Client: The target is bacterial large ribosomal subunit protein uL23: MTKEEAYKILRRPLITEKSTDLKEEFNKITFEVDRRANKIQIRKAVELIFNVSVEDVRTMNFKGKKVRMGRFQGKLPDWKKAIVTLKPGQKVEFFEGV

The starting minibinder is: SKIEEIRRILKEAREEYEKFKKGETSVKKIKELAREIGRKYLEGSEPAESVKDAMKLLKKRPTVKNANLVLIVLSMFLEKLKLQ

Consultant: Every structure and binding outcome discussed here is a computational prediction, not a measurement.

Client: What does R7K+Y17F+P47F do to the binder?

Consultant: Predicted binding is stronger, so this variant becomes the template. Phe47 rests against the target's Arg12 and Pro13, where proline made no lasting contact. Lys7 gives up arginine's salt bridge to target Glu96, and Phe17 loses tyrosine's faint touch on target Glu93. The added packing may help, but no edit is isolated.

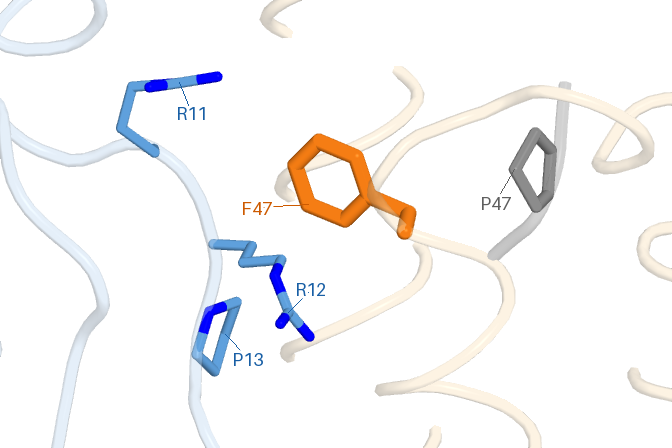
P47F beside target Arg11, Arg12 and Pro13, with the old side chain gray, the new orange and target residues blue. Here and below, any dashes link polar atoms that lie close in one sampled model; a bond that most other predictions lack is treated as absent in the text.

Client: And A54G?

Consultant: It is expected to enhance affinity and is carried forward. Alanine in helix 3 sat against target Ile15, which glycine only grazes. Meanwhile, binder Arg14 gains a salt bridge to target Glu93 and a hydrogen bond to the target's Phe94 backbone. Removing the methyl group may let the binder settle differently.

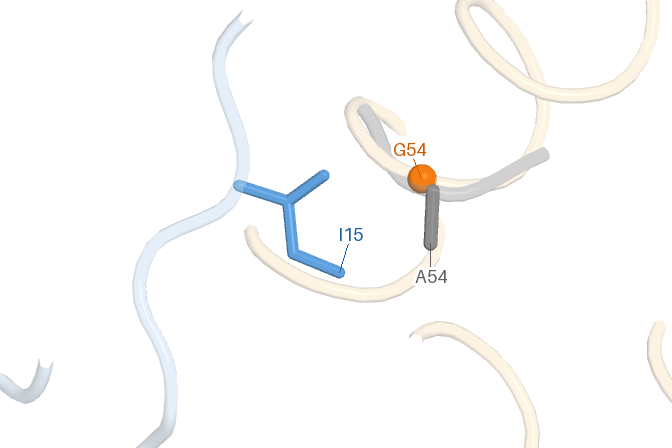
A54G next to target Ile15.

Client: How about G54D+K65R+L71T?

Consultant: By the model, this variant is far less likely to bind. Asp54 puts a charge against the target's hydrophobic Ile15, and Thr71 offers target Phe94 less nonpolar surface than leucine. Arg65 hydrogen-bonds to the target backbone at Glu25 and Lys28, whereas lysine skimmed Lys23 and Glu24. Any of them could be responsible.

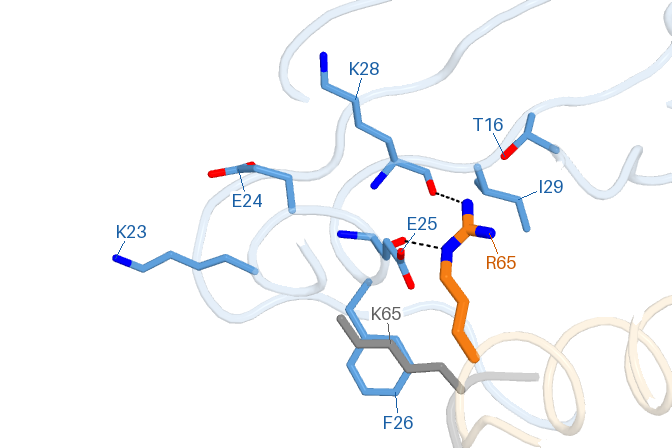
K65R near target Lys23, Glu24, Glu25 and Lys28.

Client: What about E49S+K65R+N68F?

Consultant: Predicted binding is weaker. Ser49 swaps a salt bridge with target Arg12 for a hydrogen bond, and Arg65 again reaches the target backbone. Phe68 lies against target Phe26, Val92 and Phe94, but its ring cannot make asparagine's hydrogen bonds to the Val92 and Phe94 backbone, a plausible cost.

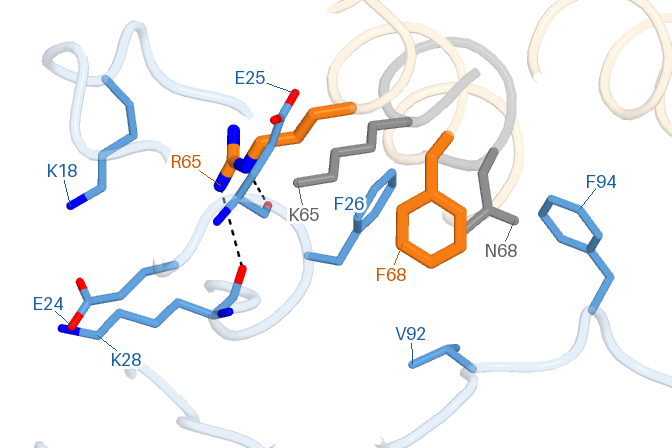
K65R+N68F among target Glu25, Phe26, Lys28, Val92 and Phe94.

Client: What happens with E79R?

Consultant: This edit is expected to reduce affinity. Glutamate in helix 4 touched target Tyr7 and Phe95, while arginine keeps only Tyr7. A long, positive side chain probably suits this spot poorly, perhaps because target Lys3 is nearby.

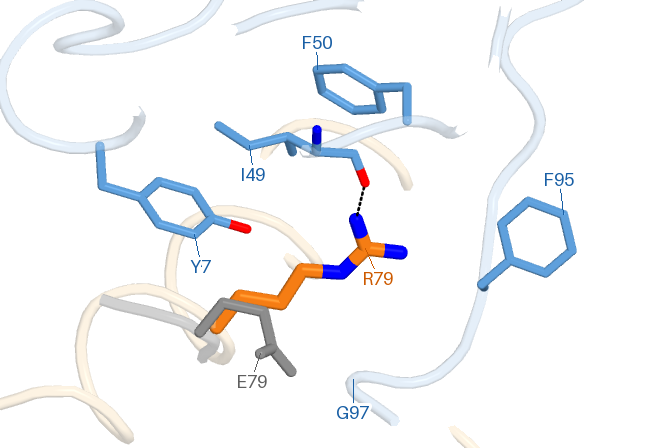
E79R near target Tyr7 and Phe95.

Client: And K65E+E79D?

Consultant: The model makes this variant more likely to bind, and it becomes the template. Glu65 forms a salt bridge with target Lys23, which the old lysine could not. The shorter Asp79 stays against target Tyr7 and Phe95, adding a hydrogen bond to Tyr7 and a salt bridge to Lys3. Each acid complements a target lysine, though their shares of the gain are unknown.

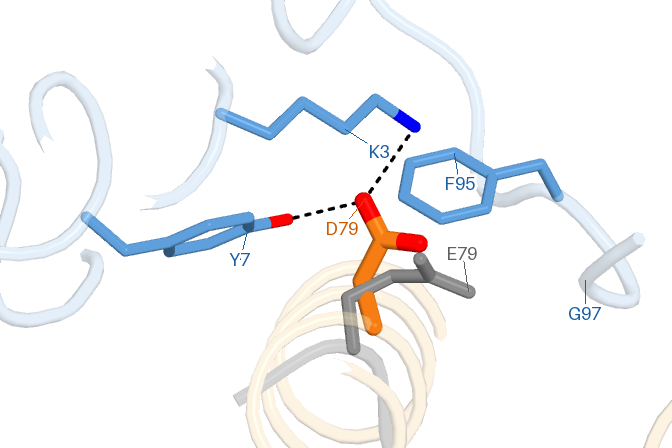
E79D with target Lys3, Tyr7 and Phe95.

Client: What does K82S do?

Consultant: Predicted binding is essentially unchanged, so the template stays. Lysine hydrogen-bonded to the backbone of target Val98, and serine makes no lasting contact. That bond at the target's tail seems dispensable.

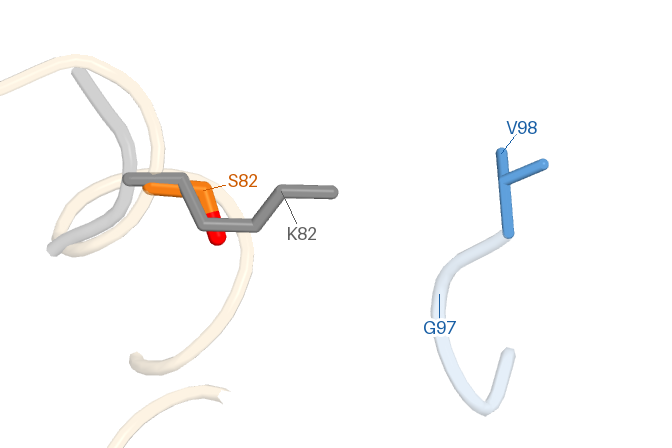
K82S near target Gly97 and Val98.

Client: And T63N?

Consultant: Expected affinity is about the same, and the edit is not kept. Threonine in this binder loop had no persistent partner, and asparagine merely brushes target Glu24, suggesting a peripheral position.

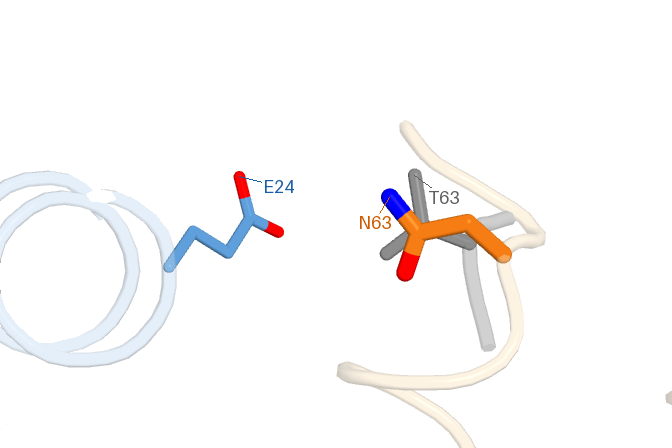
T63N beside target Glu24.

Client: How does L71I fare?

Consultant: It is less likely to bind, by the model. Both isomers contact target Phe94, but binder Leu10 and Lys11 lose touch with target Glu96. Isoleucine branches closer to the backbone, which may disturb how helices 4 and 1 fit around the target's tail.

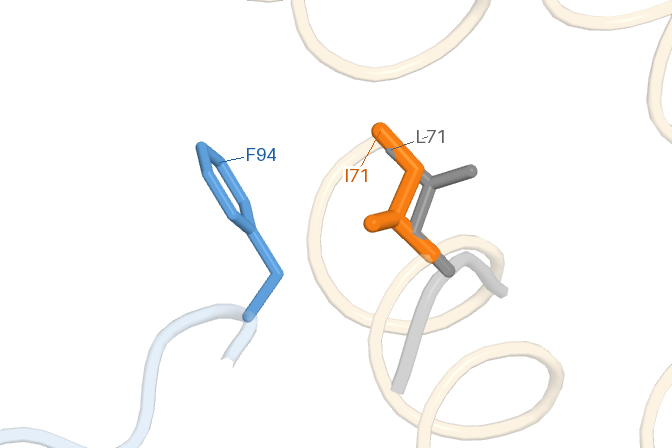
L71I against target Phe94.

Client: What about R14M?

Consultant: Predicted binding holds about level, and the template keeps arginine. Methionine still lies against target Phe94 and Glu96, without the salt bridges to Glu93 and Glu96 or the hydrogen bond to Phe94's backbone. Those polar links appear replaceable, so they may not explain the earlier predicted gain from A54G.

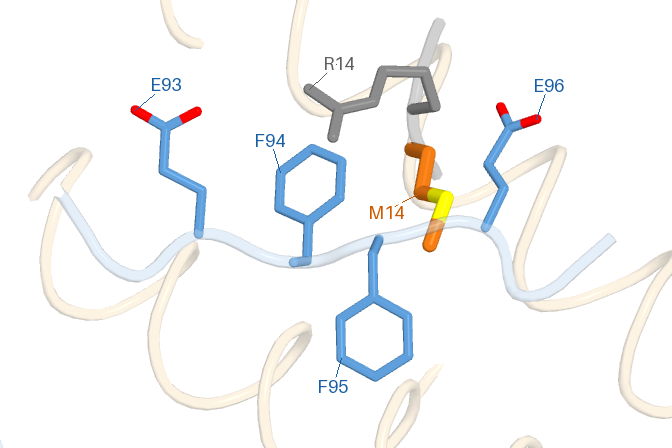
R14M with target Glu93, Phe94 and Glu96.

Client: And K11I+D53K+R61A?

Consultant: Together they are expected to reduce affinity sharply. Ile11 largely loses lysine's contact with target Glu96, Lys53 leans on target Ile15 where aspartate hardly reached, and Ala61 drops the salt bridge to target Asp21. Less favorable electrostatics could contribute, but the cause is not isolated.

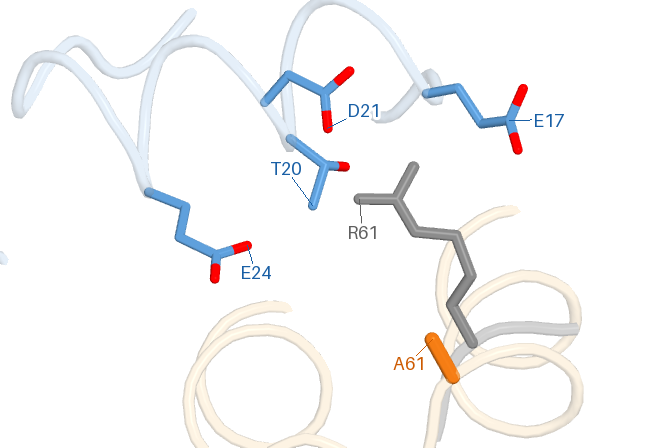
R61A near target Asp21 and Glu24.

Client: What comes of E65L+L71E+D79S?

Consultant: Predicted binding is much weaker. Leu65 still touches target Lys23 and Ser79 still hydrogen-bonds to target Tyr7, but the salt bridges to Lys23 and Lys3 disappear. Glu71 moves from target Phe94 to Phe95, bringing charge to an aromatic patch. The variant thus seems to sacrifice both charge pairing and hydrophobic fit.

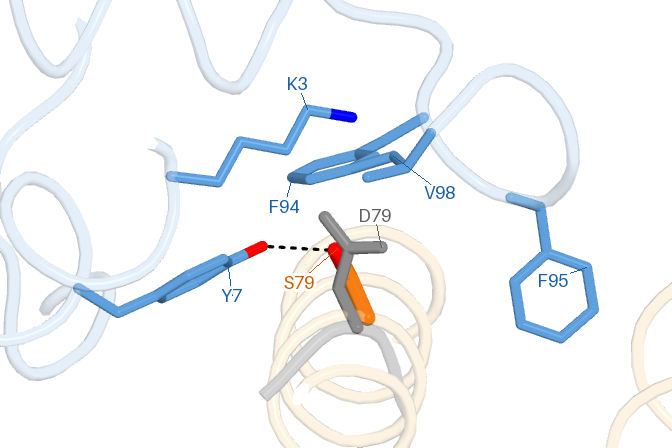
D79S near target Lys3, Tyr7 and Phe94.

Client: How about F17L+S50A+K82R?

Consultant: By the model, binding becomes less likely. Leu17 keeps the contact phenylalanine makes with target Phe94 in the template, and Arg82 touches target Gly97 instead of bonding to Val98. Ala50 lacks serine's hydrogen bonds to target Arg12 and the Pro13 backbone, making it a reasonable but unproven suspect.

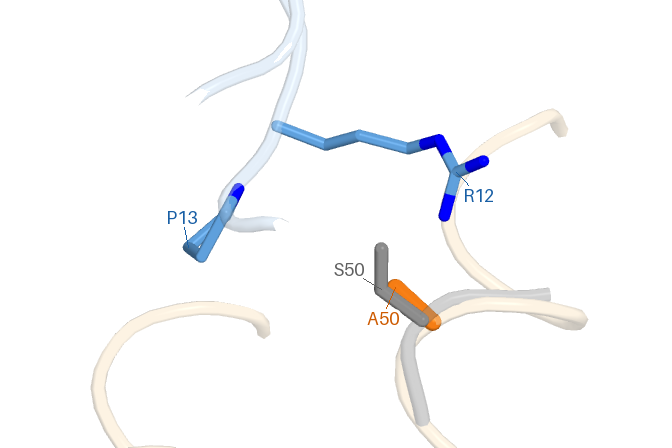
S50A beside target Arg12 and Pro13.

Client: And S50M+S75G?

Consultant: A large drop in affinity is expected. Met50 rests on target Arg12 without serine's hydrogen bonds. Ser75 nestled against target Phe94 and Phe95 and bonded to the Phe95 backbone, whereas glycine scarcely meets Phe94 and may also loosen helix 4. Both sites lose a small hydroxyl side chain that seems well placed.

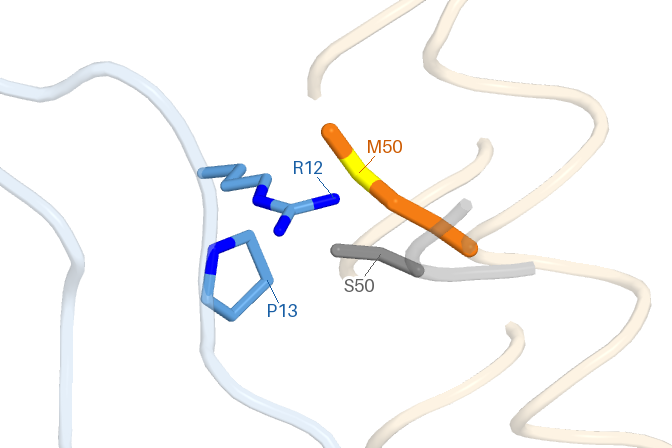
S50M beside target Arg12 and Pro13.

Client: What does R61K+K82E do?

Consultant: The variant is about as likely to bind as the template, which stays. Lys61 loses the salt bridge to target Asp21 and only skims Glu24, while Glu82 lets go of target Val98. Neither link looks essential, so losing the Asp21 bridge probably does not explain the K11I+D53K+R61A result alone.

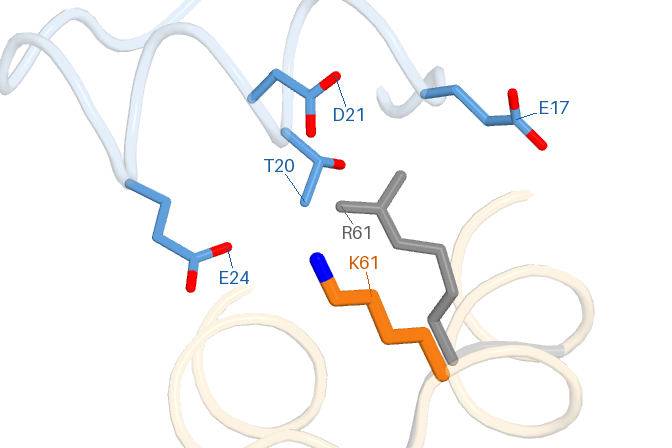
R61K near target Asp21 and Glu24.

Client: And E65R+S75D+D79E?

Consultant: Predicted binding is far weaker. Arg65 leaves target Lys23 for Phe26. Asp75 brings charge against target Phe94 and loses the bond to Phe95's backbone. Glu79 still touches target Tyr7, but without aspartate's hydrogen bond or its salt bridge to Lys3, suggesting that length matters there as well as charge. The blame cannot be divided.

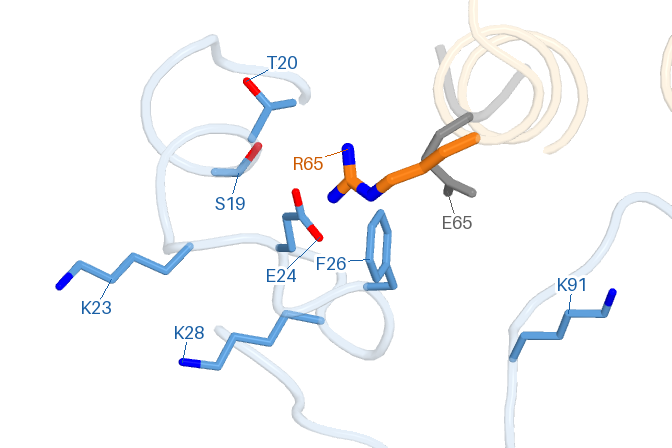
E65R near target Lys23, Glu24 and Phe26.

Client: What about E49D?

Consultant: No real change in affinity is expected, and the edit is not adopted. The shorter aspartate hardly reaches target Arg12, with which glutamate formed a salt bridge, so that pairing seems to add little.

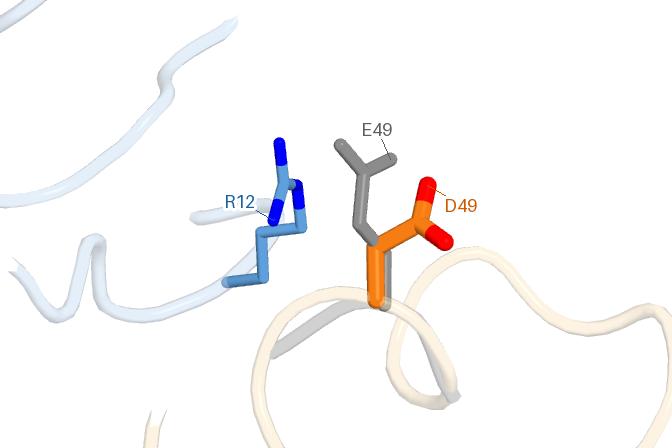
E49D beside target Arg12.

Client: Which design is best overall?

Consultant: The template carrying R7K+Y17F+P47F, A54G and K65E+E79D. Its predicted binding is much stronger than the starting design's, and its interface is modelled with confidence.

Its sequence is: SKIEEIKRILKEAREEFEKFKKGETSVKKIKELAREIGRKYLEGSEFAESVKDGMKLLKKRPTVENANLVLIVLSMFLDKLKLQ

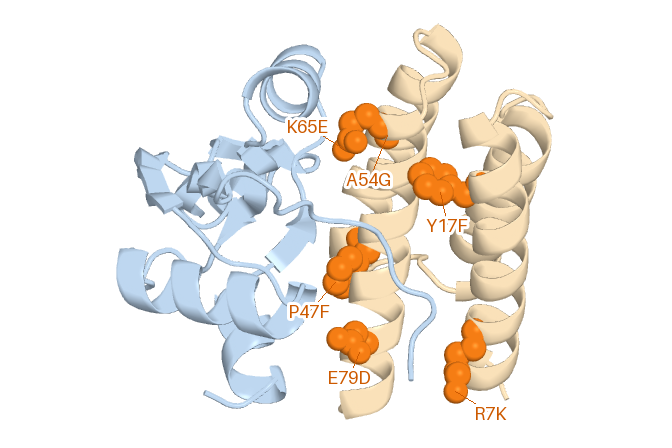
The final complex, with the target pale blue, the binder pale orange and side chains that differ from the start as orange spheres.

Client: What does this target want from a binder?

Consultant: The predictions favor a hydrophobic face on helix 4. Binder Leu69, Ile72, Val73 and Met76 cover a target surface including Tyr7, Pro13, Ile15, Phe31, Phe50 and Val92, though none of those binder positions was varied. Target Phe94 meets binder Phe17 and Leu71, with leucine preferred even over isoleucine at 71.

Around that core, the predictions favor glycine at 54 and, on evidence from combined edits, Ser50, Asn68 and Ser75 hydrogen-bonding to the target backbone, with Glu65 and Asp79 facing target Lys23 and Lys3. Binder positions 14, 49, 61, 63 and 82 tolerate at least some substitutions, and Phe47 keeps no lasting contact in the final model.

The predictions argue against arginine at 79 and, less directly, against arginine at 65, acids at 54, 71 or 75 beside the target's hydrophobic residues, and replacing the side chains that bond to its backbone at 50, 68 and 75.